# Designing a minibinder for the UPF0047 protein sll1880

The target is sll1880, a protein of the UPF0047 family, and the sequence used may represent one domain of it. The binder is a helical miniprotein of 94 residues.

Target sequence: MISSAATFRQHQEILVIATQGKSLHNFNSKIQAVVQHSGVKTGLCTVFVRHTSASLIIQENADPDVLTDLAIFFAQLVPEDGRRYRHSTEGLDDMPAHIRSALTKTSEHIPIVNGRLGLGTWQGVFLWEHRQRPHQREVIVHVSGEV

Starting binder: GLSPAEKKEERRLRKDYRKIEFAIQLTQKNALEIKAAGKMDEAAKTAVNYEADKYEAAIDELEARIKAAGNPNLGEVLVGLDELRKVLADLRKL

Predicted structure:
Amino acid sequence: MISSAATFRQHQEILVIATQGKSLHNFNSKIQAVVQHSGVKTGLCTVFVRHTSASLIIQENADPDVLTDLAIFFAQLVPEDGRRYRHSTEGLDDMPAHIRSALTKTSEHIPIVNGRLGLGTWQGVFLWEHRQRPHQREVIVHVSGEV
Amino acid sequence: GLSPAEKKEERRLRKDYRKIEFAIQLTQKNALEIKAAGKMDEAAKTAVNYEADKYEAAIDELEARIKAAGNPNLGEVLVGLDELRKVLADLRKL
Repeated sequence: MISSAATFRQHQEILVIATQGKSLHNFNSKIQAVVQHSGVKTGLCTVFVRHTSASLIIQENADPDVLTDLAIFFAQLVPEDGRRYRHSTEGLDDMPAHIRSALTKTSEHIPIVNGRLGLGTWQGVFLWEHRQRPHQREVIVHVSGEV
Repeated sequence: GLSPAEKKEERRLRKDYRKIEFAIQLTQKNALEIKAAGKMDEAAKTAVNYEADKYEAAIDELEARIKAAGNPNLGEVLVGLDELRKVLADLRKL
């Protein structure tokens, strides 16, 4: 039985991230701001992308070569070649974006420790835009835990 | 002249500087986006300050390692670390 001294809270915000084509967008501070709004000190933060052609990764935020190498690897793995895919009516980058999203994360789950995301110093949370045109990407940040 | 071990340490220290620099650049971009969107409230300021605090600690640790190395070639990196501290100070003012 949880004592009456503890207050449990749930809090949600929708973040909108503007993208300008294939890219990785760090948004650690934006997620942390939602945690601050919630007042939760110990708990769980769920980050959920509301799209099938953008995704999430947690990766090293201290070496641009890591991000570049990932982008090159995925471009080689999932070519934008219309002859490869039956789903082809939405542009050359559409089915590749779905595949890249399926190979990465739709959600991340990050512990909250002493009011902060429990990320290591060099861990960045990135939104990965897989389409070539600009998009507005919606991300739900759901925070739950003890205040 | 530096020994092979000292040259290897110099390369490691320079790489660690670039790591801190890039991480700060990502934080700076994120913070400026929040500000441009008109969303730099007290919670967002606190979030940016948490990021600045951890990179300040990384700067302090690297500075101590550079000074302990006693390598005259690293004076430029020490100047760079002071420049990064100025960037962090500016972030705290957003």

The site includes a helical stretch of the target running from Asn28 to His37, a patch from Glu60 to Leu67, a loop carrying Thr121 and Trp122, and the strand residues Asn26 and Phe126. The binder faces it with its first two helices.

All structures and outcomes here are computed, so every statement about binding is a prediction rather than a measurement. Each trial changes the incumbent, the best binder so far, and is compared with it.

## Trial 1: alanine 47 to isoleucine

Changing alanine 47 to isoleucine brings a large predicted loss in complex formation. In the binder's second helix, Ala47 rests against the target's Gln32 and Ala33. With isoleucine, no reliable bound arrangement emerges. The helices probably approach too closely here to admit a branched side chain.

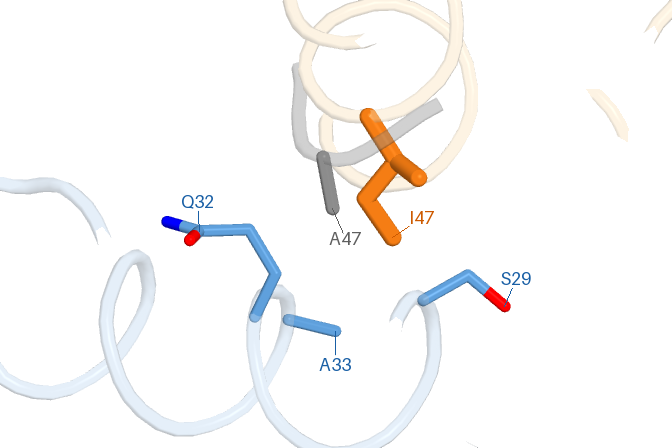
Alanine 47 to isoleucine beside Ser29, Gln32 and Ala33, with the old side chain gray, the new one orange and target residues blue. Dashes in these pictures mark polar contacts in a single prediction; the text follows the consensus of the predictions, so the two can differ.

## Trial 2: isoleucine 20 to arginine, glutamate 33 to leucine

Together, isoleucine 20 to arginine and glutamate 33 to leucine are predicted to make the binder hold less tightly. Both lie in the first helix. Arg20 leans on the target's Trp122, which Ile20 only grazes, but Leu33 finds no lasting partner where Glu33 forms a salt bridge with the target's Lys30. Several neighboring contacts also shift. Losing the charge pair is a plausible cause, though the trial does not separate the changes.

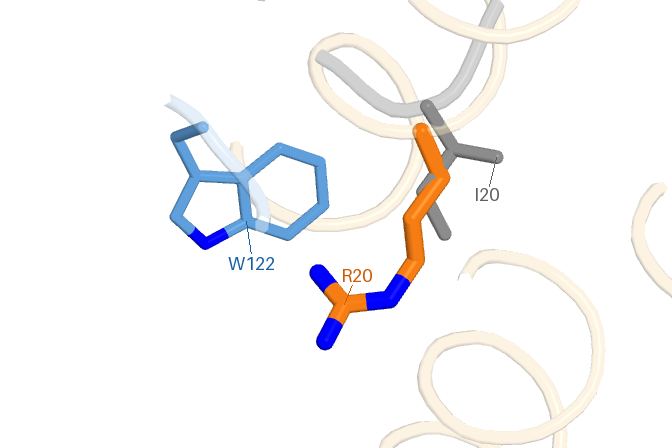
Isoleucine 20 to arginine, shown with the target's Trp122.

## Trial 3: phenylalanine 22 to leucine

Predicted affinity after changing phenylalanine 22 to leucine is greatly reduced. From the first helix, Phe22 spreads across the target's Asn61, Ala62, Asp63, Pro64 and Leu67. The leucine variant cannot be placed on the target with confidence, suggesting that this patch needs a broad, flat ring and that hydrophobicity alone is insufficient.

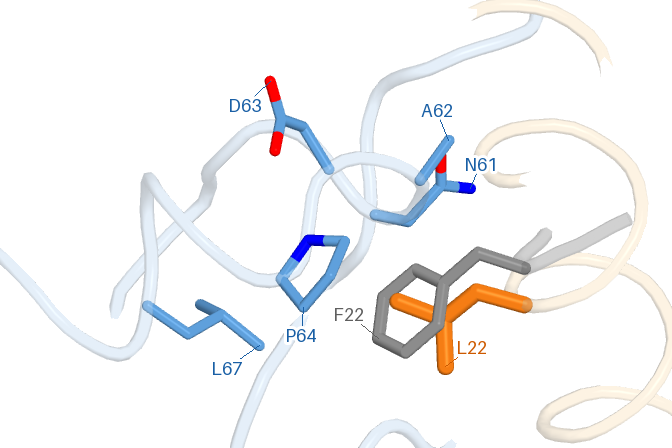
Phenylalanine 22 to leucine, shown with the target's Asn61, Ala62, Asp63, Pro64 and Leu67.

## Trial 4: phenylalanine 22 to valine

For phenylalanine 22 to valine, the computed consequence is a loss in binding. Val22 still reaches the target's Ala62 and Pro64 but gives up Asn61, Asp63 and Leu67, again pointing to the value of the ring's coverage. The contacts do not explain why valine fares less badly than the larger leucine.

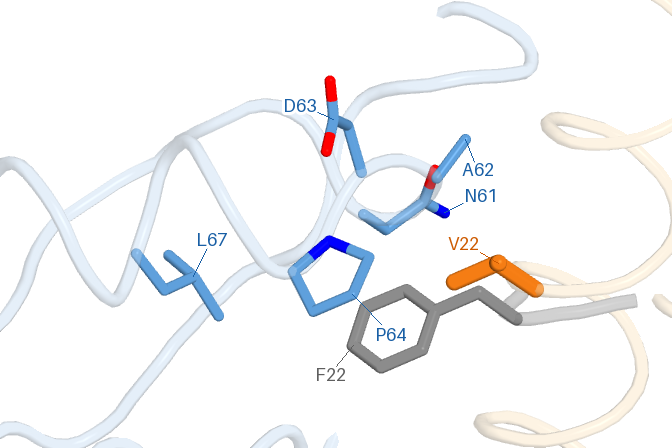
Phenylalanine 22 to valine, shown with the target's Asn61, Ala62, Asp63, Pro64 and Leu67.

## Trial 5: isoleucine 34 to lysine

Put simply, isoleucine 34 to lysine is expected to make the binder stick far less tightly. Ile34, late in the first helix, lies against the target's Ser29 and Lys30. The lysine variant yields no dependable complex, perhaps because it replaces nonpolar packing with a positive charge next to that of Lys30.

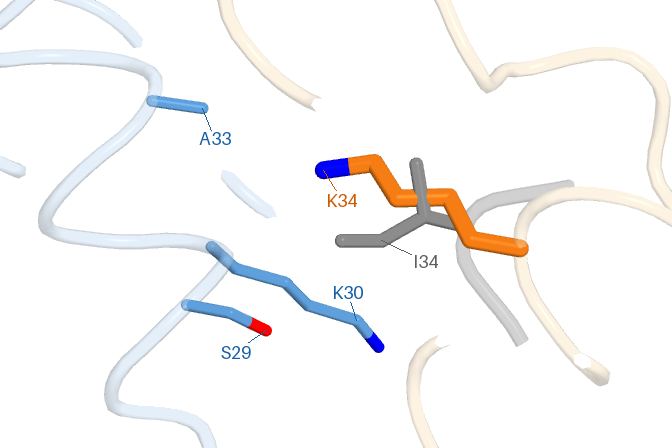
Isoleucine 34 to lysine, shown with the target's Ser29, Lys30 and Ala33.

## Trial 6: leucine 26 to phenylalanine

Modelled affinity after changing leucine 26 to phenylalanine is improved. Both side chains reach from the first helix to the target's Asn26, Asn61 and Phe126, and the binder's Ala23 now also touches the target's Ala62. The larger ring probably fills the same space more completely and suits its aromatic neighbor, Phe126. This variant becomes the incumbent, carrying Phe26 forward.

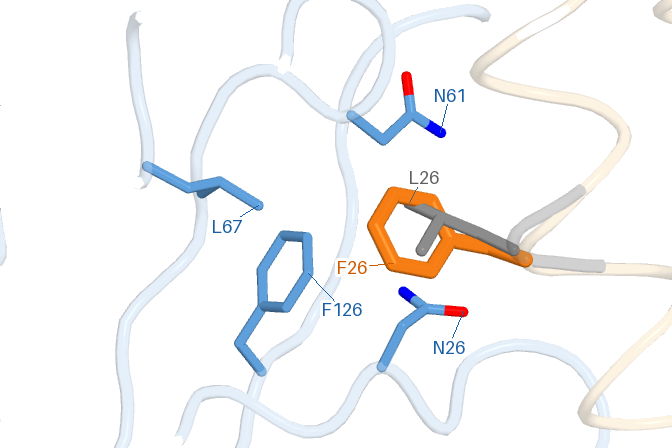
Leucine 26 to phenylalanine, shown with the target's Asn26, Asn61, Leu67 and Phe126.

## Trial 7: alanine 47 to glycine

The predicted effect of alanine 47 to glycine on complex formation is a large loss. Where Ala47 nestles against the target's Gln32 and Ala33, glycine merely brushes Gln32 and Gln36. A new hydrogen bond from the binder's Asn30 to the target's Asn26 does not compensate. Glycine removes the methyl group and tends to loosen helices. Taken with isoleucine, it suggests a space fitted closely to alanine.

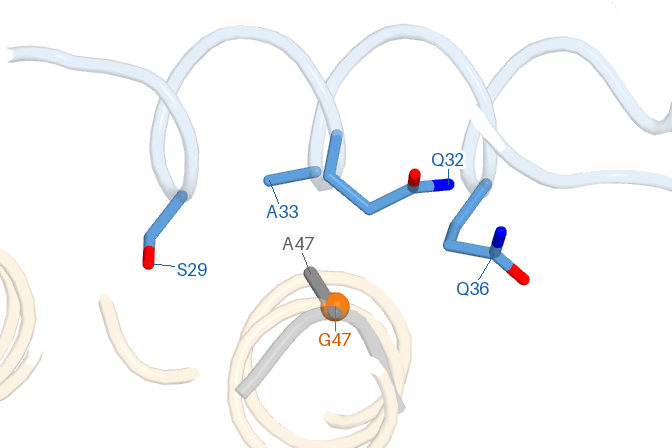
Alanine 47 to glycine, shown with the target's Ser29, Gln32, Ala33 and Gln36.

## Trial 8: phenylalanine 22 to leucine, alanine 58 to leucine

Combining phenylalanine 22 to leucine with alanine 58 to leucine leaves the binder with a much looser predicted grip. Leu22 keeps the target's Ala62, Asp63 and Pro64 but loses Asn61. In the second helix, Leu58 meets the target's Trp122, as alanine does. Some contacts form elsewhere, but the binder's Ala23 and Tyr55 also let go of Asn61. Since Leu22 already fares badly alone, Leu58 cannot be judged from this result.

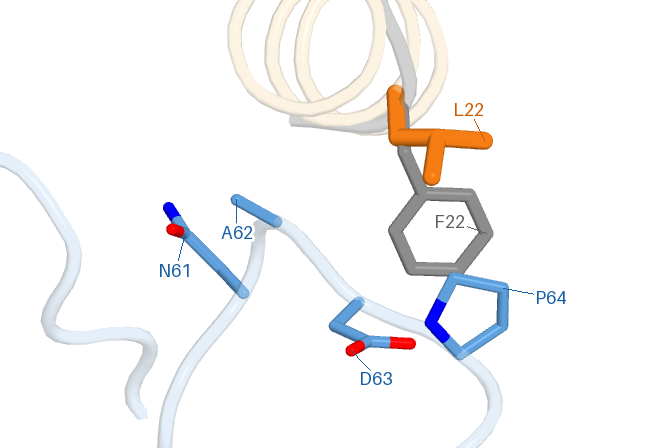
Phenylalanine 22 to leucine, shown with the target's Asn61, Ala62, Asp63 and Pro64.

## Trial 9: alanine 44 to asparagine

Computed affinity falls when alanine 44 changes to asparagine. Ala44, in the second helix, hardly reaches the target's Ala33, whereas asparagine presses against it. Among other shifts, the binder's Asn30 loses its packing with the target's Phe27 and Ser29, and the binder's Ala43 loses the target's Gln36. The extra bulk may nudge the binder out of its seat.

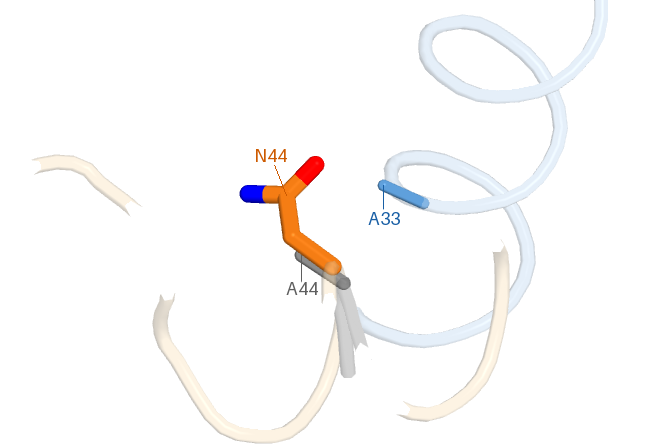
Alanine 44 to asparagine, shown with the target's Ala33.

## Trial 10: alanine 23 to tyrosine, tyrosine 50 to glutamine

Alanine 23 to tyrosine, paired with tyrosine 50 to glutamine, produces a large loss in predicted binding. In the incumbent, Ala23 tucks against the target's Asn61, Ala62 and Trp122, while Tyr50 covers the target's Gln32, Gln36 and Arg116. The variant has no convincing docked structure. Crowding at position 23, loss of the ring at position 50, or both could be responsible.

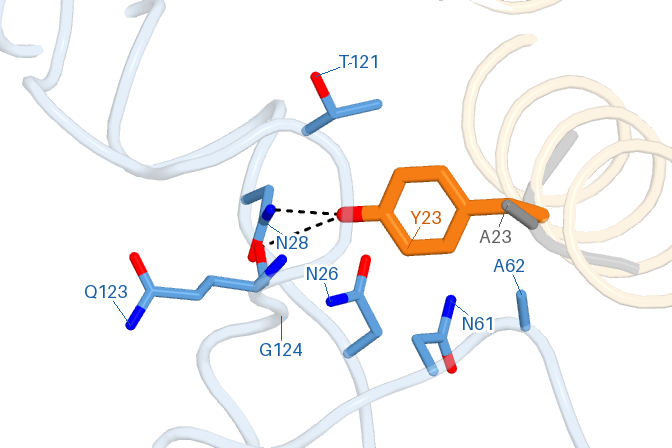
Alanine 23 to tyrosine, shown with the target's Asn26, Asn28, Asn61, Ala62, Thr121, Gln123 and Gly124.

## Trial 11: tyrosine 55 to valine

In short, tyrosine 55 to valine is predicted to make the binder cling much less tightly. From the second helix, Tyr55 hydrogen-bonds to the target's Asn61 and lies against Thr121 and Trp122. Valine keeps no consistent contact, and the binder's Ala23 also slips away from the target's Asn61 and Ala62. Valine seems too short to span this gap, and it is a poor helix former.

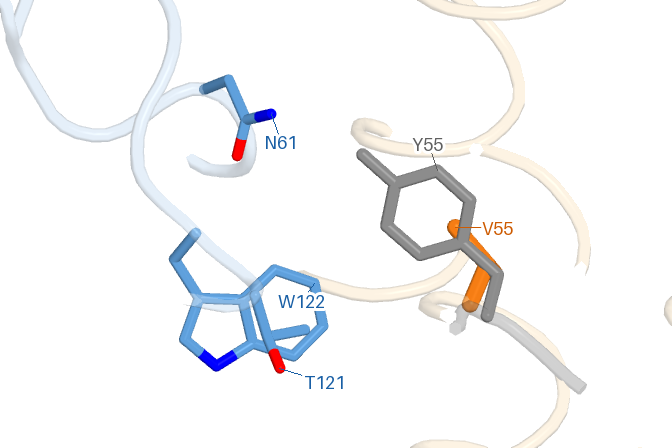
Tyrosine 55 to valine, shown with the target's Asn61, Thr121 and Trp122.

## Trial 12: lysine 54 to methionine, alanine 58 to valine

Predicted affinity rises after changing lysine 54 to methionine and alanine 58 to valine. Lys54 only skims the target's Asn28, Gly120 and Thr121, whereas Met54 settles onto Thr121. Val58 keeps alanine's contact with the target's Trp122. Added nonpolar surface plausibly suits this loop, but neither change can be credited alone.

Elsewhere, the binder's Glu51 gains hydrogen bonds to the target's Ser29, and its Asn30 bonds to the target's Asn26. The binder's Tyr55 loses its hydrogen bond to Asn61 and its contact with Trp122, so these appear dispensable in this setting. The variant becomes the incumbent, adding Met54 and Val58 to Phe26.

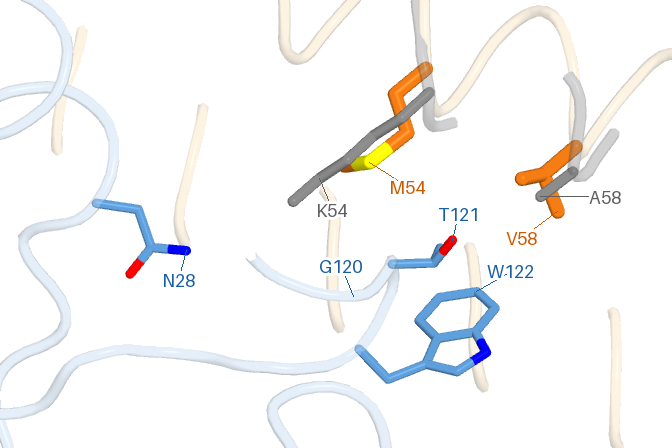
Lysine 54 to methionine and alanine 58 to valine, shown with the target's Asn28, Gly120, Thr121 and Trp122.

## Trial 13: aspartate 60 to lysine, valine 77 to threonine

Aspartate 60 to lysine and valine 77 to threonine together make essentially no difference to predicted complex formation. These positions, in the second and third helices, have no sustained contact with the target before or after, which probably explains the tolerance. The incumbent stays.

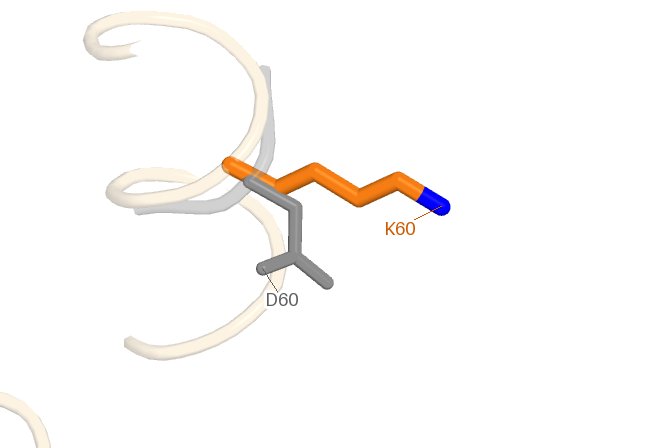
Aspartate 60 to lysine, with no target residue close enough to be drawn.

## Trial 14: alanine 43 to glutamine, alanine 47 to proline

With alanine 43 to glutamine and alanine 47 to proline, the binder is expected to stick far less tightly. Ala43 sits against the target's Gln36 and His37, and Ala47 against Gln32 and Ala33. The variant gives no trustworthy bound model. Proline may distort the second helix and glutamine may crowd the target, but their effects are not isolated.

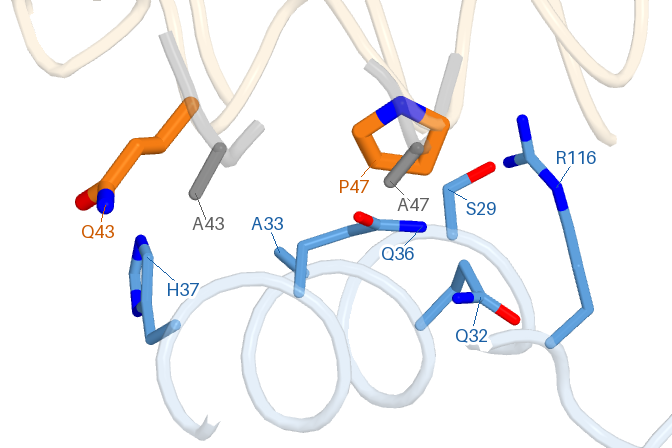
Alanine 47 to proline and alanine 43 to glutamine, shown with the target's Ser29, Gln32, Ala33, Gln36, His37 and Arg116.

## Trial 15: glutamate 33 to lysine

Modelled affinity after changing glutamate 33 to lysine is sharply reduced. Glu33 pairs with the target's Lys30, and with the charge reversed no reliable complex is found. Attraction probably turns into repulsion, which fits the milder setback of the earlier variant containing neutral Leu33.

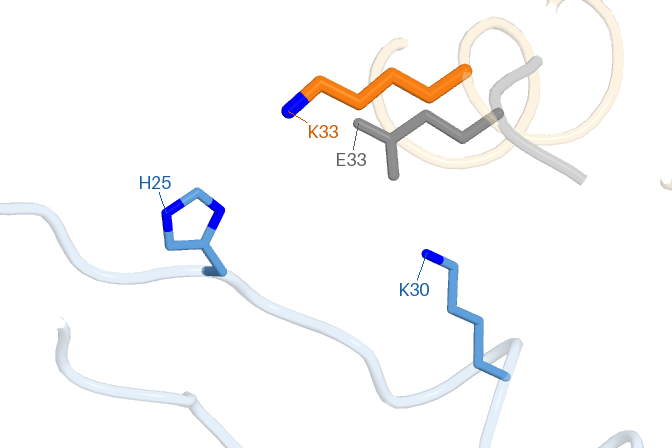
Glutamate 33 to lysine, shown with the target's His25 and Lys30.

## The final design

The best design is the incumbent from trial 12, carrying leucine 26 to phenylalanine, lysine 54 to methionine and alanine 58 to valine. It is predicted to bind far better than the starting design, with a confidently modelled interface.

Final binder: GLSPAEKKEERRLRKDYRKIEFAIQFTQKNALEIKAAGKMDEAAKTAVNYEADMYEAVIDELEARIKAAGNPNLGEVLVGLDELRKVLADLRKL

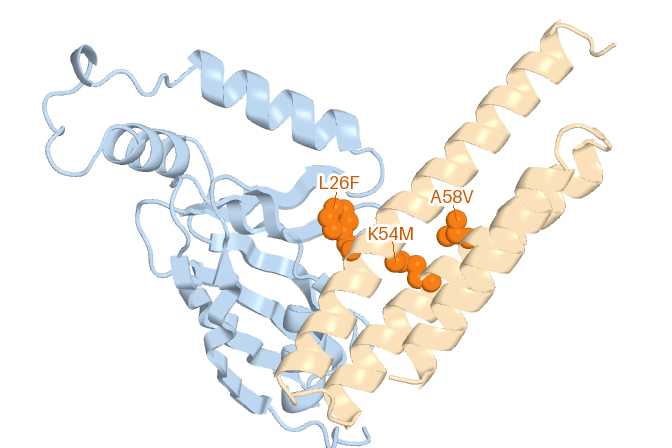
The whole final complex, with the target pale blue, the binder pale orange and the side chains that differ from the start as orange spheres.

## What this target wants from a binder

The predictions favor aromatic rings at the center of the interface: the binder's Phe22 over the target's patch from Asn61 to Leu67, and its Phe26 against the target's Asn26, Asn61 and Phe126. Tyrosine is preferred to valine at binder position 55, although the final contacts do not show why. Along the target's Thr121 and Trp122, the nonpolar pair of Met54 and Val58 is favored.

Next to the target's Lys30, the models prefer a negative charge at binder position 33 and nonpolar isoleucine at 34. Against the target's helix they prefer alanine at binder positions 44 and 47. Keeping the binder's Ala23, Ala43 and Tyr50 is also the safer choice, though that evidence comes only from paired changes.

The predictions argue against lysine facing Lys30, smaller aliphatic side chains in place of Phe22, and either bulk or glycine where the binder's Ala47 meets the target's helix.